Interviewer: The surface in question belongs to a bacterial copper chaperone, possibly just one domain of it, and a 68-residue minibinder covers it.

Target: MKKTLVLMAMVLLAMPALAADHPLKTPSGWFDMSNCVFCKNLIADPELLHHAQWETLPTATGMVLVMEVEPEWAAAMAKANAAMEATGAKLHSGEMKMADAKMCGFCTAYGELMMGGVTFETIKGDVADLTLASSSDPKMVEKMHMIAKRNTDEMAIMMGASAADPHAGHKH

Starting binder: EKELSDSELAEIALDKFIKNLSKKSGMSIEEARKIVKKKIKKMDVDPKNYEEVRIFAFVFFYYFFIKN

The two are predicted to dock like this:
């Protein structure tokens, strides 16, 4: 169903691209595939994350979230998205208790955007899936710009690279 | 400097969520408050726990605006 893509796109943008042997979380917990109740569904198949890539970019009204998955891995991604939706359904029905649920920093920030009234639109393309997040409130736009930068910086940390940190190439 | 407790953050977050729900849906703030309060009880959310409130907002938005 097309509406499943909104939840999928929100969670998929938390994932590191093709990081074979890297940890499944950043030190800050901004990304956390081990403990996030939604994102952990993406590591049920331990090879899936090696075949998908994500990018988060600022726009004039908010941000755009981009996900690509290799065509041979599209079915595995769809299965992971269905599992995320099933997790959401269990929380919604009360079958899973909120006290037993945890979200990574990125998913938490996404919930804060929803509390702020941000509008989300998901577009499935042949090359990539896009989620457009937008608001007429300048404070929410600024928050989305900070999230886009945070996603970029945290992704670089998870991949073992630093986008802006001159110290990243050392310190063993 | 004044720092907000987990309970204070949760209360502020829920109030903001109710106001934005009212705006997006066109219902009154009092109607939005009743719906959110009912859902908090049904989903067994601790409204004084900031982490649970943020998860609640994520799930509620999906099912109120997307799934319906």
């Amino acid at each position: 169903m097309k509406k499943t893509l909104v939840l999928m796109a929100m969670v998929l943008l938390a994932m590191p691209a093709l990081a074979a042997d890297h940890p499944l979380k950043t030190p800050s917990g901004w990304f956390d595939m081990s403990n996030c109740v939604f994102c952990k569904n993406l590591i049920a198949d331990p090879e899936l994350l090696h075949h998908a890539q994500w990018e988060t970019l600022p726009t004039a009204t908010g941000m755009v979230l981009v996900m690509e998955v290799e065509p041979e891995w599209a079915a595995a991604m769809a299965k992971a998205n269905a599992a995320m939706e099933a997790t959401g359904a269990k929380l919604h029905s009360g079958e899973m208790k909120m006290a037993d649920a945890k979200m990574c920093g990125f998913c938490t920030a996404y919930g804060e955007l929803m509390m702020g009234g941000v509008t989300f639109e998901t577009i499935k393309g042949d090359v990539a899936d896009l989620t457009l997040a937008s608001s007429s409130d300048p404070k929410m736009v600024e928050k989305m710009h900070m999230i886009a930068k945070r996603n970029t910086d945290e992704m670089a940390i998870m991949m073992g690279a630093s986008a802006a940190d001159p110290h990243a190439g050392h310190k063993h | 400097e004044k720092e907000l407790s987990d309970s204070e953050l949760a209360e502020i977050a829920l109030d903001k969520f109710i106001k934005n729900l009212s705006k997006k849906s066109g219902m009154s703030i009092e109607e939005a408050r009743k719906i959110v309060k009912k859902k908090i009880k049904k989903m067994d959310v601790d409204p004084k726990n900031y982490e649970e409130v943020r998860i609640f907002a994520f799930v509620f938005f999906y099912y109120f605006f997307i799934k319906n």

What is that surface like?

Designer: It is a methionine-rich patch spanning two helices and the loop between them, roughly Glu85 to Met115. The binder meets it mainly with its third helix. All structures and outcomes here are computed, and none has been tested experimentally.

Interviewer: Each step edits the incumbent, the best binder so far. Loop residue Asp44 forms a salt bridge with target Lys97. Is binding preserved, improved or reduced following Asp44→Tyr?

Designer: Greatly reduced, in the prediction. No reliable bound arrangement emerges. The lost charge pairing or the added bulk could be responsible.

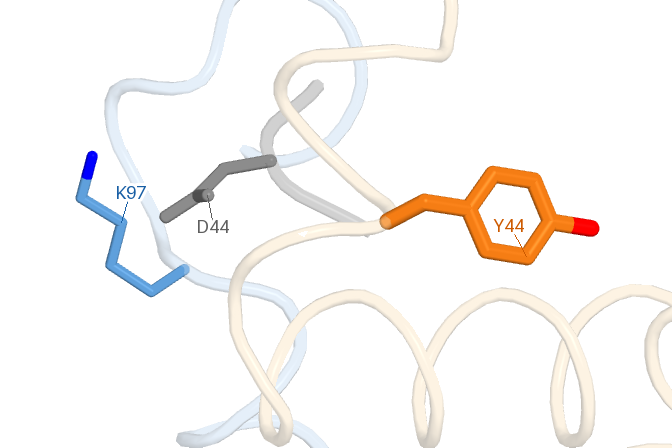
Asp44→Tyr overlaid on the incumbent's pose near Lys97, with the old side chain gray, the new one orange and target residues blue. The close-ups each come from a single predicted structure, whose polar contacts are dashed; the text follows the consensus of the predictions, so the two can differ.

Interviewer: Lys16 and Val53 graze target Met115, while Tyr63 lies against Gly88, Ala89 and His92 and hydrogen-bonds to Ala89's backbone. Does Lys16→Gln/Val53→Ile/Tyr63→Arg tend to improve or spoil binding?

Designer: It is predicted to do neither. Gln16 settles against Met115, Ile53 stays marginal, and Arg63 keeps Ala89 and His92 without the hydrogen bond. Gains and losses may cancel.

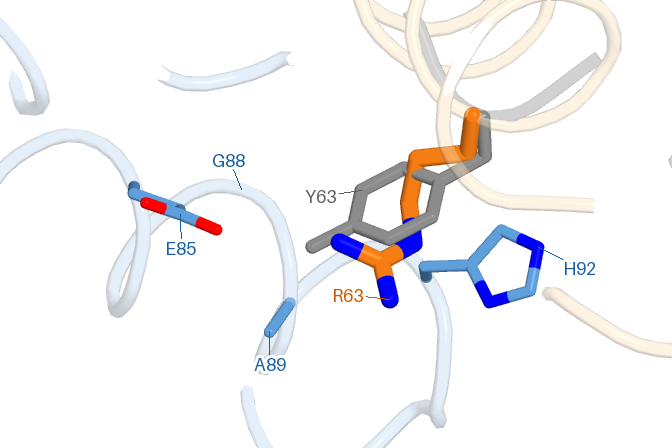
Tyr63→Arg beside target Glu85, Gly88, Ala89 and His92.

Interviewer: Ile66, late in the third helix, only brushes target Lys3. What does Ile66→Val do to complex formation?

Designer: It is predicted to leave it essentially unaffected. Valine finds no consistent partner, and probably had little contact to replace.

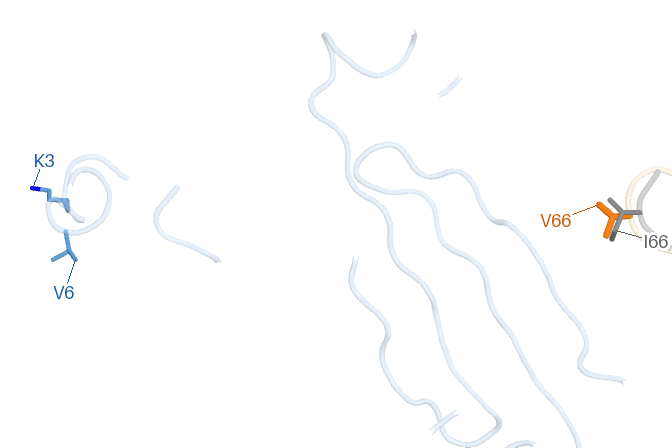
Ile66→Val near target Lys3 and Val6.

Interviewer: Tyr62, on the same helix, hydrogen-bonds to target Glu85. Can Tyr62→His out-bind the incumbent?

Designer: No, the prediction is roughly a tie. Histidine also bonds to Glu85, so another donor ring seems to serve.

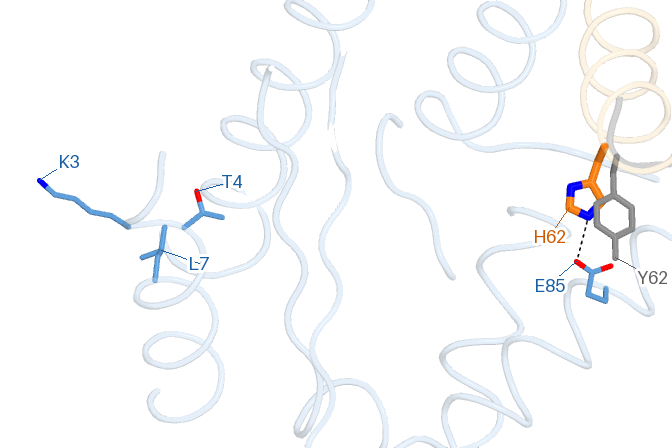
Tyr62→His with target Lys3, Thr4, Leu7 and Glu85.

Interviewer: Val59, midway along that helix, rests on target Leu91 and His92. How does binding fare following Val59→Ile?

Designer: Predicted binding improves greatly, and this becomes the incumbent. Isoleucine keeps both partners, and the binder's Tyr62 now nestles against Glu85 and Met114. The extra carbon probably fills the space better and helps seat the helix.

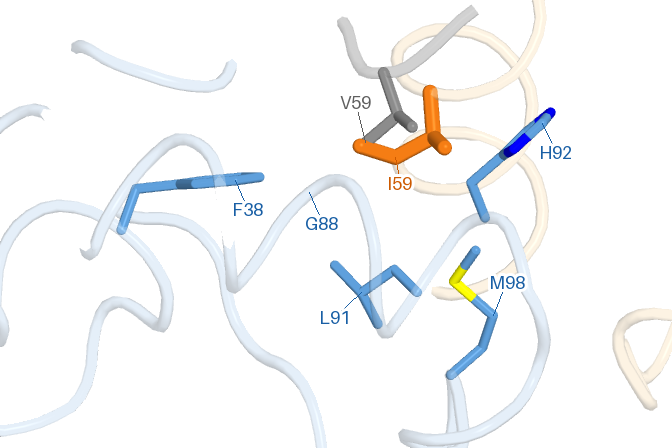
Val59→Ile among target Phe38, Gly88, Leu91, His92 and Met98.

Interviewer: Lys39, in the second helix, leans on target His92 and hydrogen-bonds to it. Does Lys39→Glu help or spoil binding?

Designer: It is predicted to spoil it badly. A hydrogen bond survives, but the close packing goes, and the binder's Glu51, Tyr62 and Ile66 lose contacts too. The shorter, oppositely charged side chain may shift the whole fit.

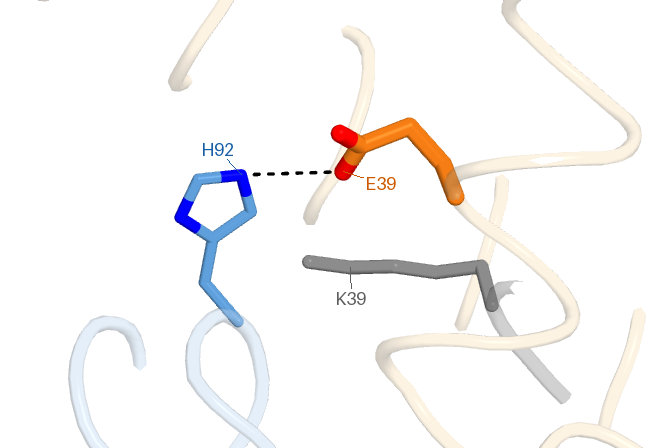
Lys39→Glu beside target His92.

Interviewer: Asn20, in the first helix, hydrogen-bonds to the backbone of target Met115. What is expected of Asn20→Leu?

Designer: Complex formation is predicted to be favoured, so Leu20 joins Ile59 in the incumbent. Leucine trades the bond for nonpolar contact with Met115. Covering a greasy methionine is plausibly worth more than a bond that water can replace.

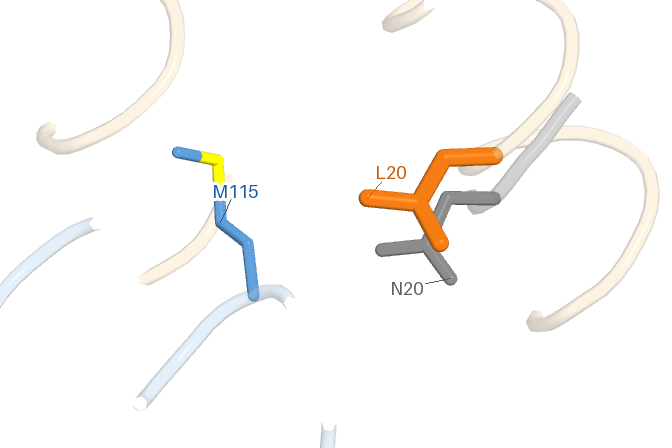
Asn20→Leu beside target Met115.

Interviewer: Tyr62 now bonds to target Glu85 and touches Met114. Can Tyr62→Phe out-bind the incumbent?

Designer: No, it falls short in the prediction. The ring still meets Met114, but without the hydroxyl it cannot bond to Glu85. Since histidine kept that bond and tied, a donor appears to matter here.

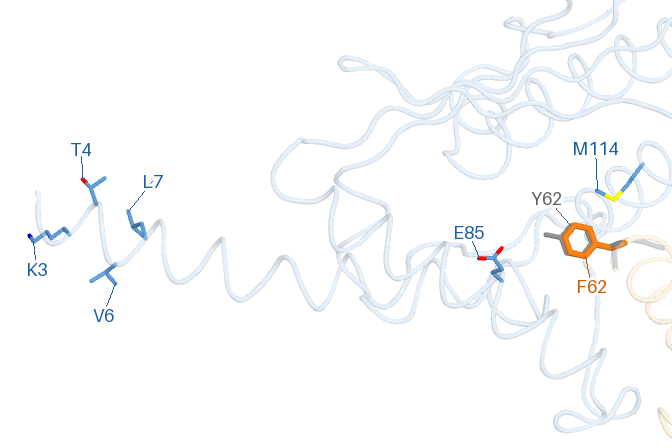
Tyr62→Phe with target Glu85, Met114 and nearby residues.

Interviewer: In the third helix, Glu51 contacts target Lys102, Glu52 contacts Met98 and Ala99, and Phe56 skims Met98. Is binding preserved, improved or reduced following Glu51→Asp/Glu52→Lys/Phe56→Lys?

Designer: Sharply reduced, by prediction, with no dependable placement of the binder. Added positive charge near the target's lysine-bearing loop may be unwelcome, but the edits cannot be separated.

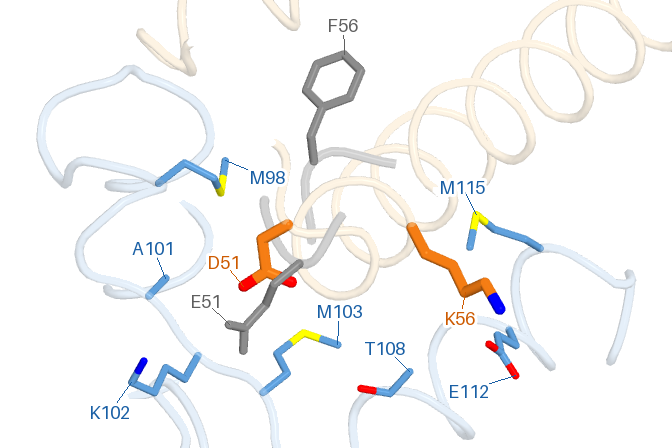
Phe56→Lys and Glu51→Asp overlaid on the incumbent's pose near target Met98, Ala101, Lys102 and Met103.

Interviewer: Leu20 covers target Met115, Glu52 meets Met98 and Ala99, and Phe58 sits among Phe38, Met103, Gly111 and Met114. Which way does Leu20→Phe/Glu52→Met/Phe58→His tend to move binding?

Designer: It is expected to spoil it severely. Met52 keeps its partners, but Phe20 hardly reaches Met115 and His58 retains only Gly111. A polar ring may suit that hydrophobic hollow poorly, though it is not tested alone.

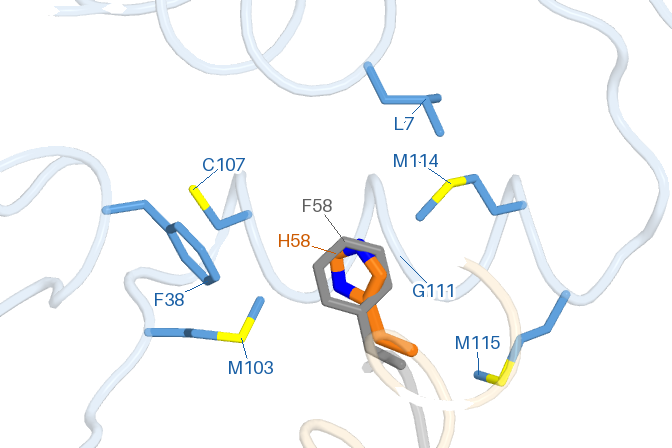
Phe58→His among target Phe38, Met103, Gly111 and Met114.

Interviewer: Phe61, a turn further on, lies across target Met114 and Met115. What is the forecast for Phe61→Met?

Designer: Complex formation is predicted to be strongly disfavoured. Met61 just grazes Met114, and the binder's Phe17 also loses Met115. A flat ring probably covers these methionines better than a flexible chain.

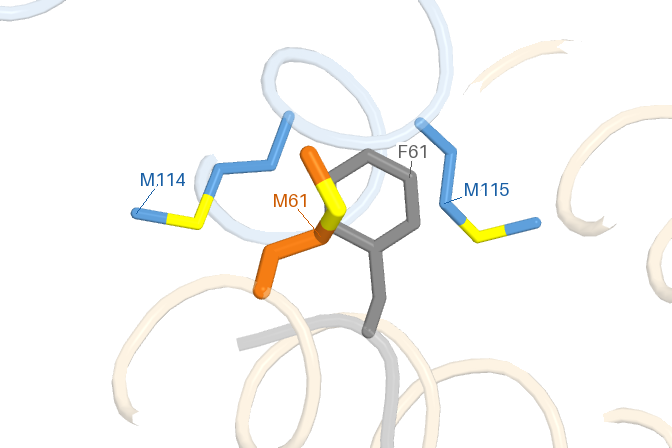
Phe61→Met beside target Met114 and Met115.

Interviewer: Loop residue Val45 touches target Met98, Phe58 fills its hollow, and Tyr62 bonds to Glu85. Can Val45→Leu/Phe58→Met/Tyr62→Phe out-bind the incumbent?

Designer: No, it is predicted to fall far short. Leu45 and Met58 keep the old partners, while Phe62 leaves Glu85 and Met114 for Leu7. Phe62 is already unfavourable alone, but may not explain the whole drop.

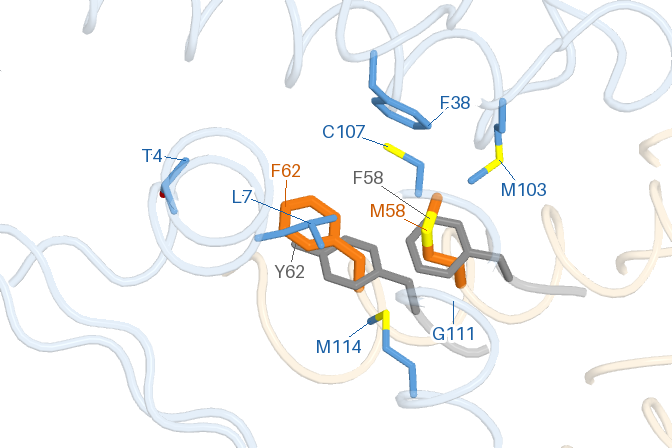
Phe58→Met and Tyr62→Phe with target Leu7, Phe38, Met103, Gly111 and Met114.

Interviewer: Phe58 still contacts target Phe38, Met103, Gly111 and Met114. What happens to binding following Phe58→Ile alone?

Designer: Predicted binding is about preserved. Isoleucine keeps Met103 and Gly111, loses Phe38 and Met114, and picks up Met115. Hydrophobic bulk can apparently stand in for the ring.

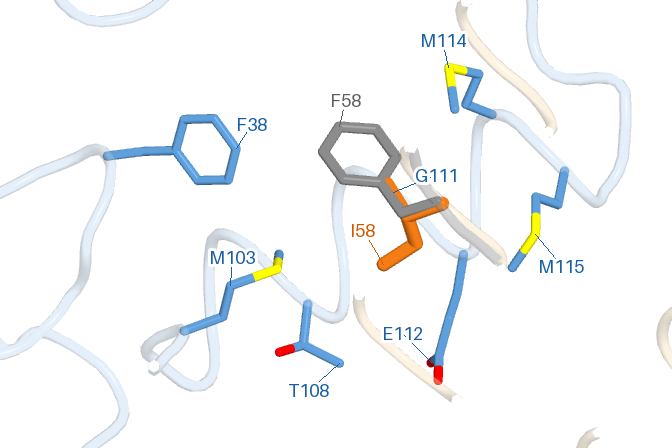
Phe58→Ile among target Phe38, Met103, Gly111, Met114 and Met115.

Interviewer: Lys39 holds target His92, Glu51 meets Lys102, and Ala57 touches Met115. Does Lys39→Glu/Glu51→Leu/Ala57→Leu tend to improve or spoil binding?

Designer: The prediction has it spoiling binding considerably. Glu39 scarcely reaches His92 and Leu51 has no lasting partner, while Leu57 stays on Met115. Glu39 alone causes a large drop, so the other edits are hard to judge.

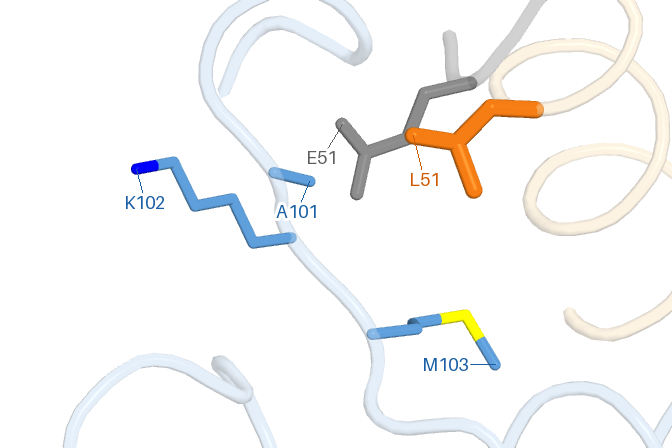
Glu51→Leu near target Ala101, Lys102 and Met103.

Interviewer: Val45 touches target Met98, Phe58 occupies the hollow, and Tyr63 spans Gly88, Ala89 and His92. What outcome do you expect for Val45→Ile/Phe58→Val/Tyr63→His?

Designer: Complex formation is predicted to be heavily disfavoured. Ile45 keeps Met98, but Val58 retains only Gly111 and His63 only His92. The smaller side chains probably leave gaps, though neither is isolated.

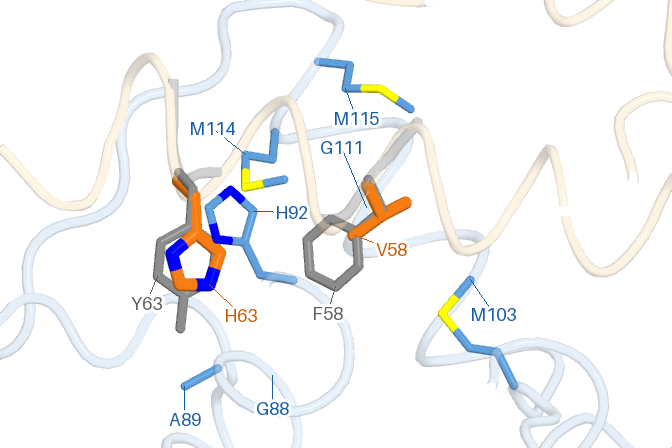
Phe58→Val and Tyr63→His with target Gly88, Ala89, His92, Met103 and Gly111.

Interviewer: Met43, in the second helix, rests on target His92, Glu52 on Met98 and Ala99, and Phe61 on Met114 and Met115. Can Met43→Leu/Glu52→Gln/Phe61→Tyr out-bind the incumbent?

Designer: Yes, it is predicted to, and all three edits are kept. Leu43 makes only glancing contacts and Gln52 keeps its partners. Tyr61 still covers both methionines and adds a hydrogen bond to Met114's backbone, while the binder's Phe56 and Ile59 close onto Met98. The new bond is a plausible contributor, but no edit earns the credit alone.

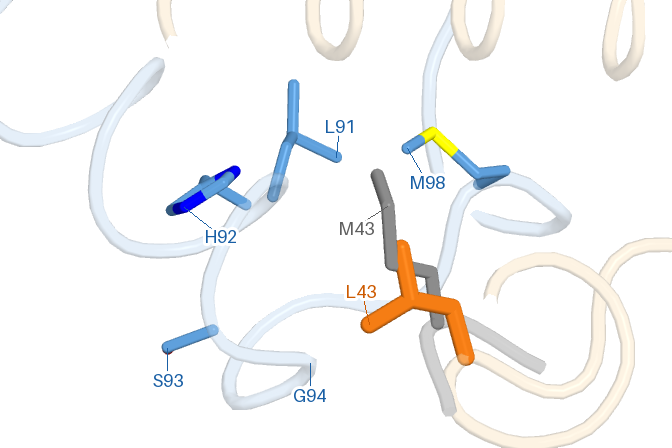
Met43→Leu near target Leu91, His92, Ser93, Gly94 and Met98.

Interviewer: Which design is best overall?

Designer: That last one, carrying Asn20→Leu/Met43→Leu/Glu52→Gln/Val59→Ile/Phe61→Tyr. It is predicted to bind far better than the start, with a confidently modelled interface.

Final binder: EKELSDSELAEIALDKFIKLLSKKSGMSIEEARKIVKKKIKKLDVDPKNYEQVRIFAFIFYYYFFIKN

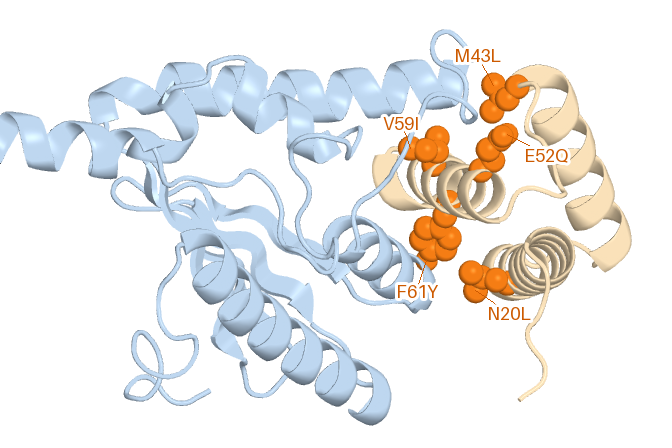
The final complex, with the target pale blue, the binder pale orange and the changed side chains as orange spheres.

Interviewer: So what does this target want from a binder?

Designer: The predictions favour hydrophobic cover for its methionines, edged with hydrogen bonds. On the binder, that means isoleucine at 59 against target Leu91, His92 and Met98, and leucine at 20 against Met115. Position 58 suits phenylalanine or isoleucine over Gly111, and 61 an aromatic ring across Met114 and Met115. Position 62 does best with a donor for Glu85, such as tyrosine or histidine.

They argue against glutamate at 39, tyrosine at 44, methionine at 61 and phenylalanine at 62. Small or polar residues at 58, and lysines at 52 and 56, also look risky, though that evidence comes only from combined edits.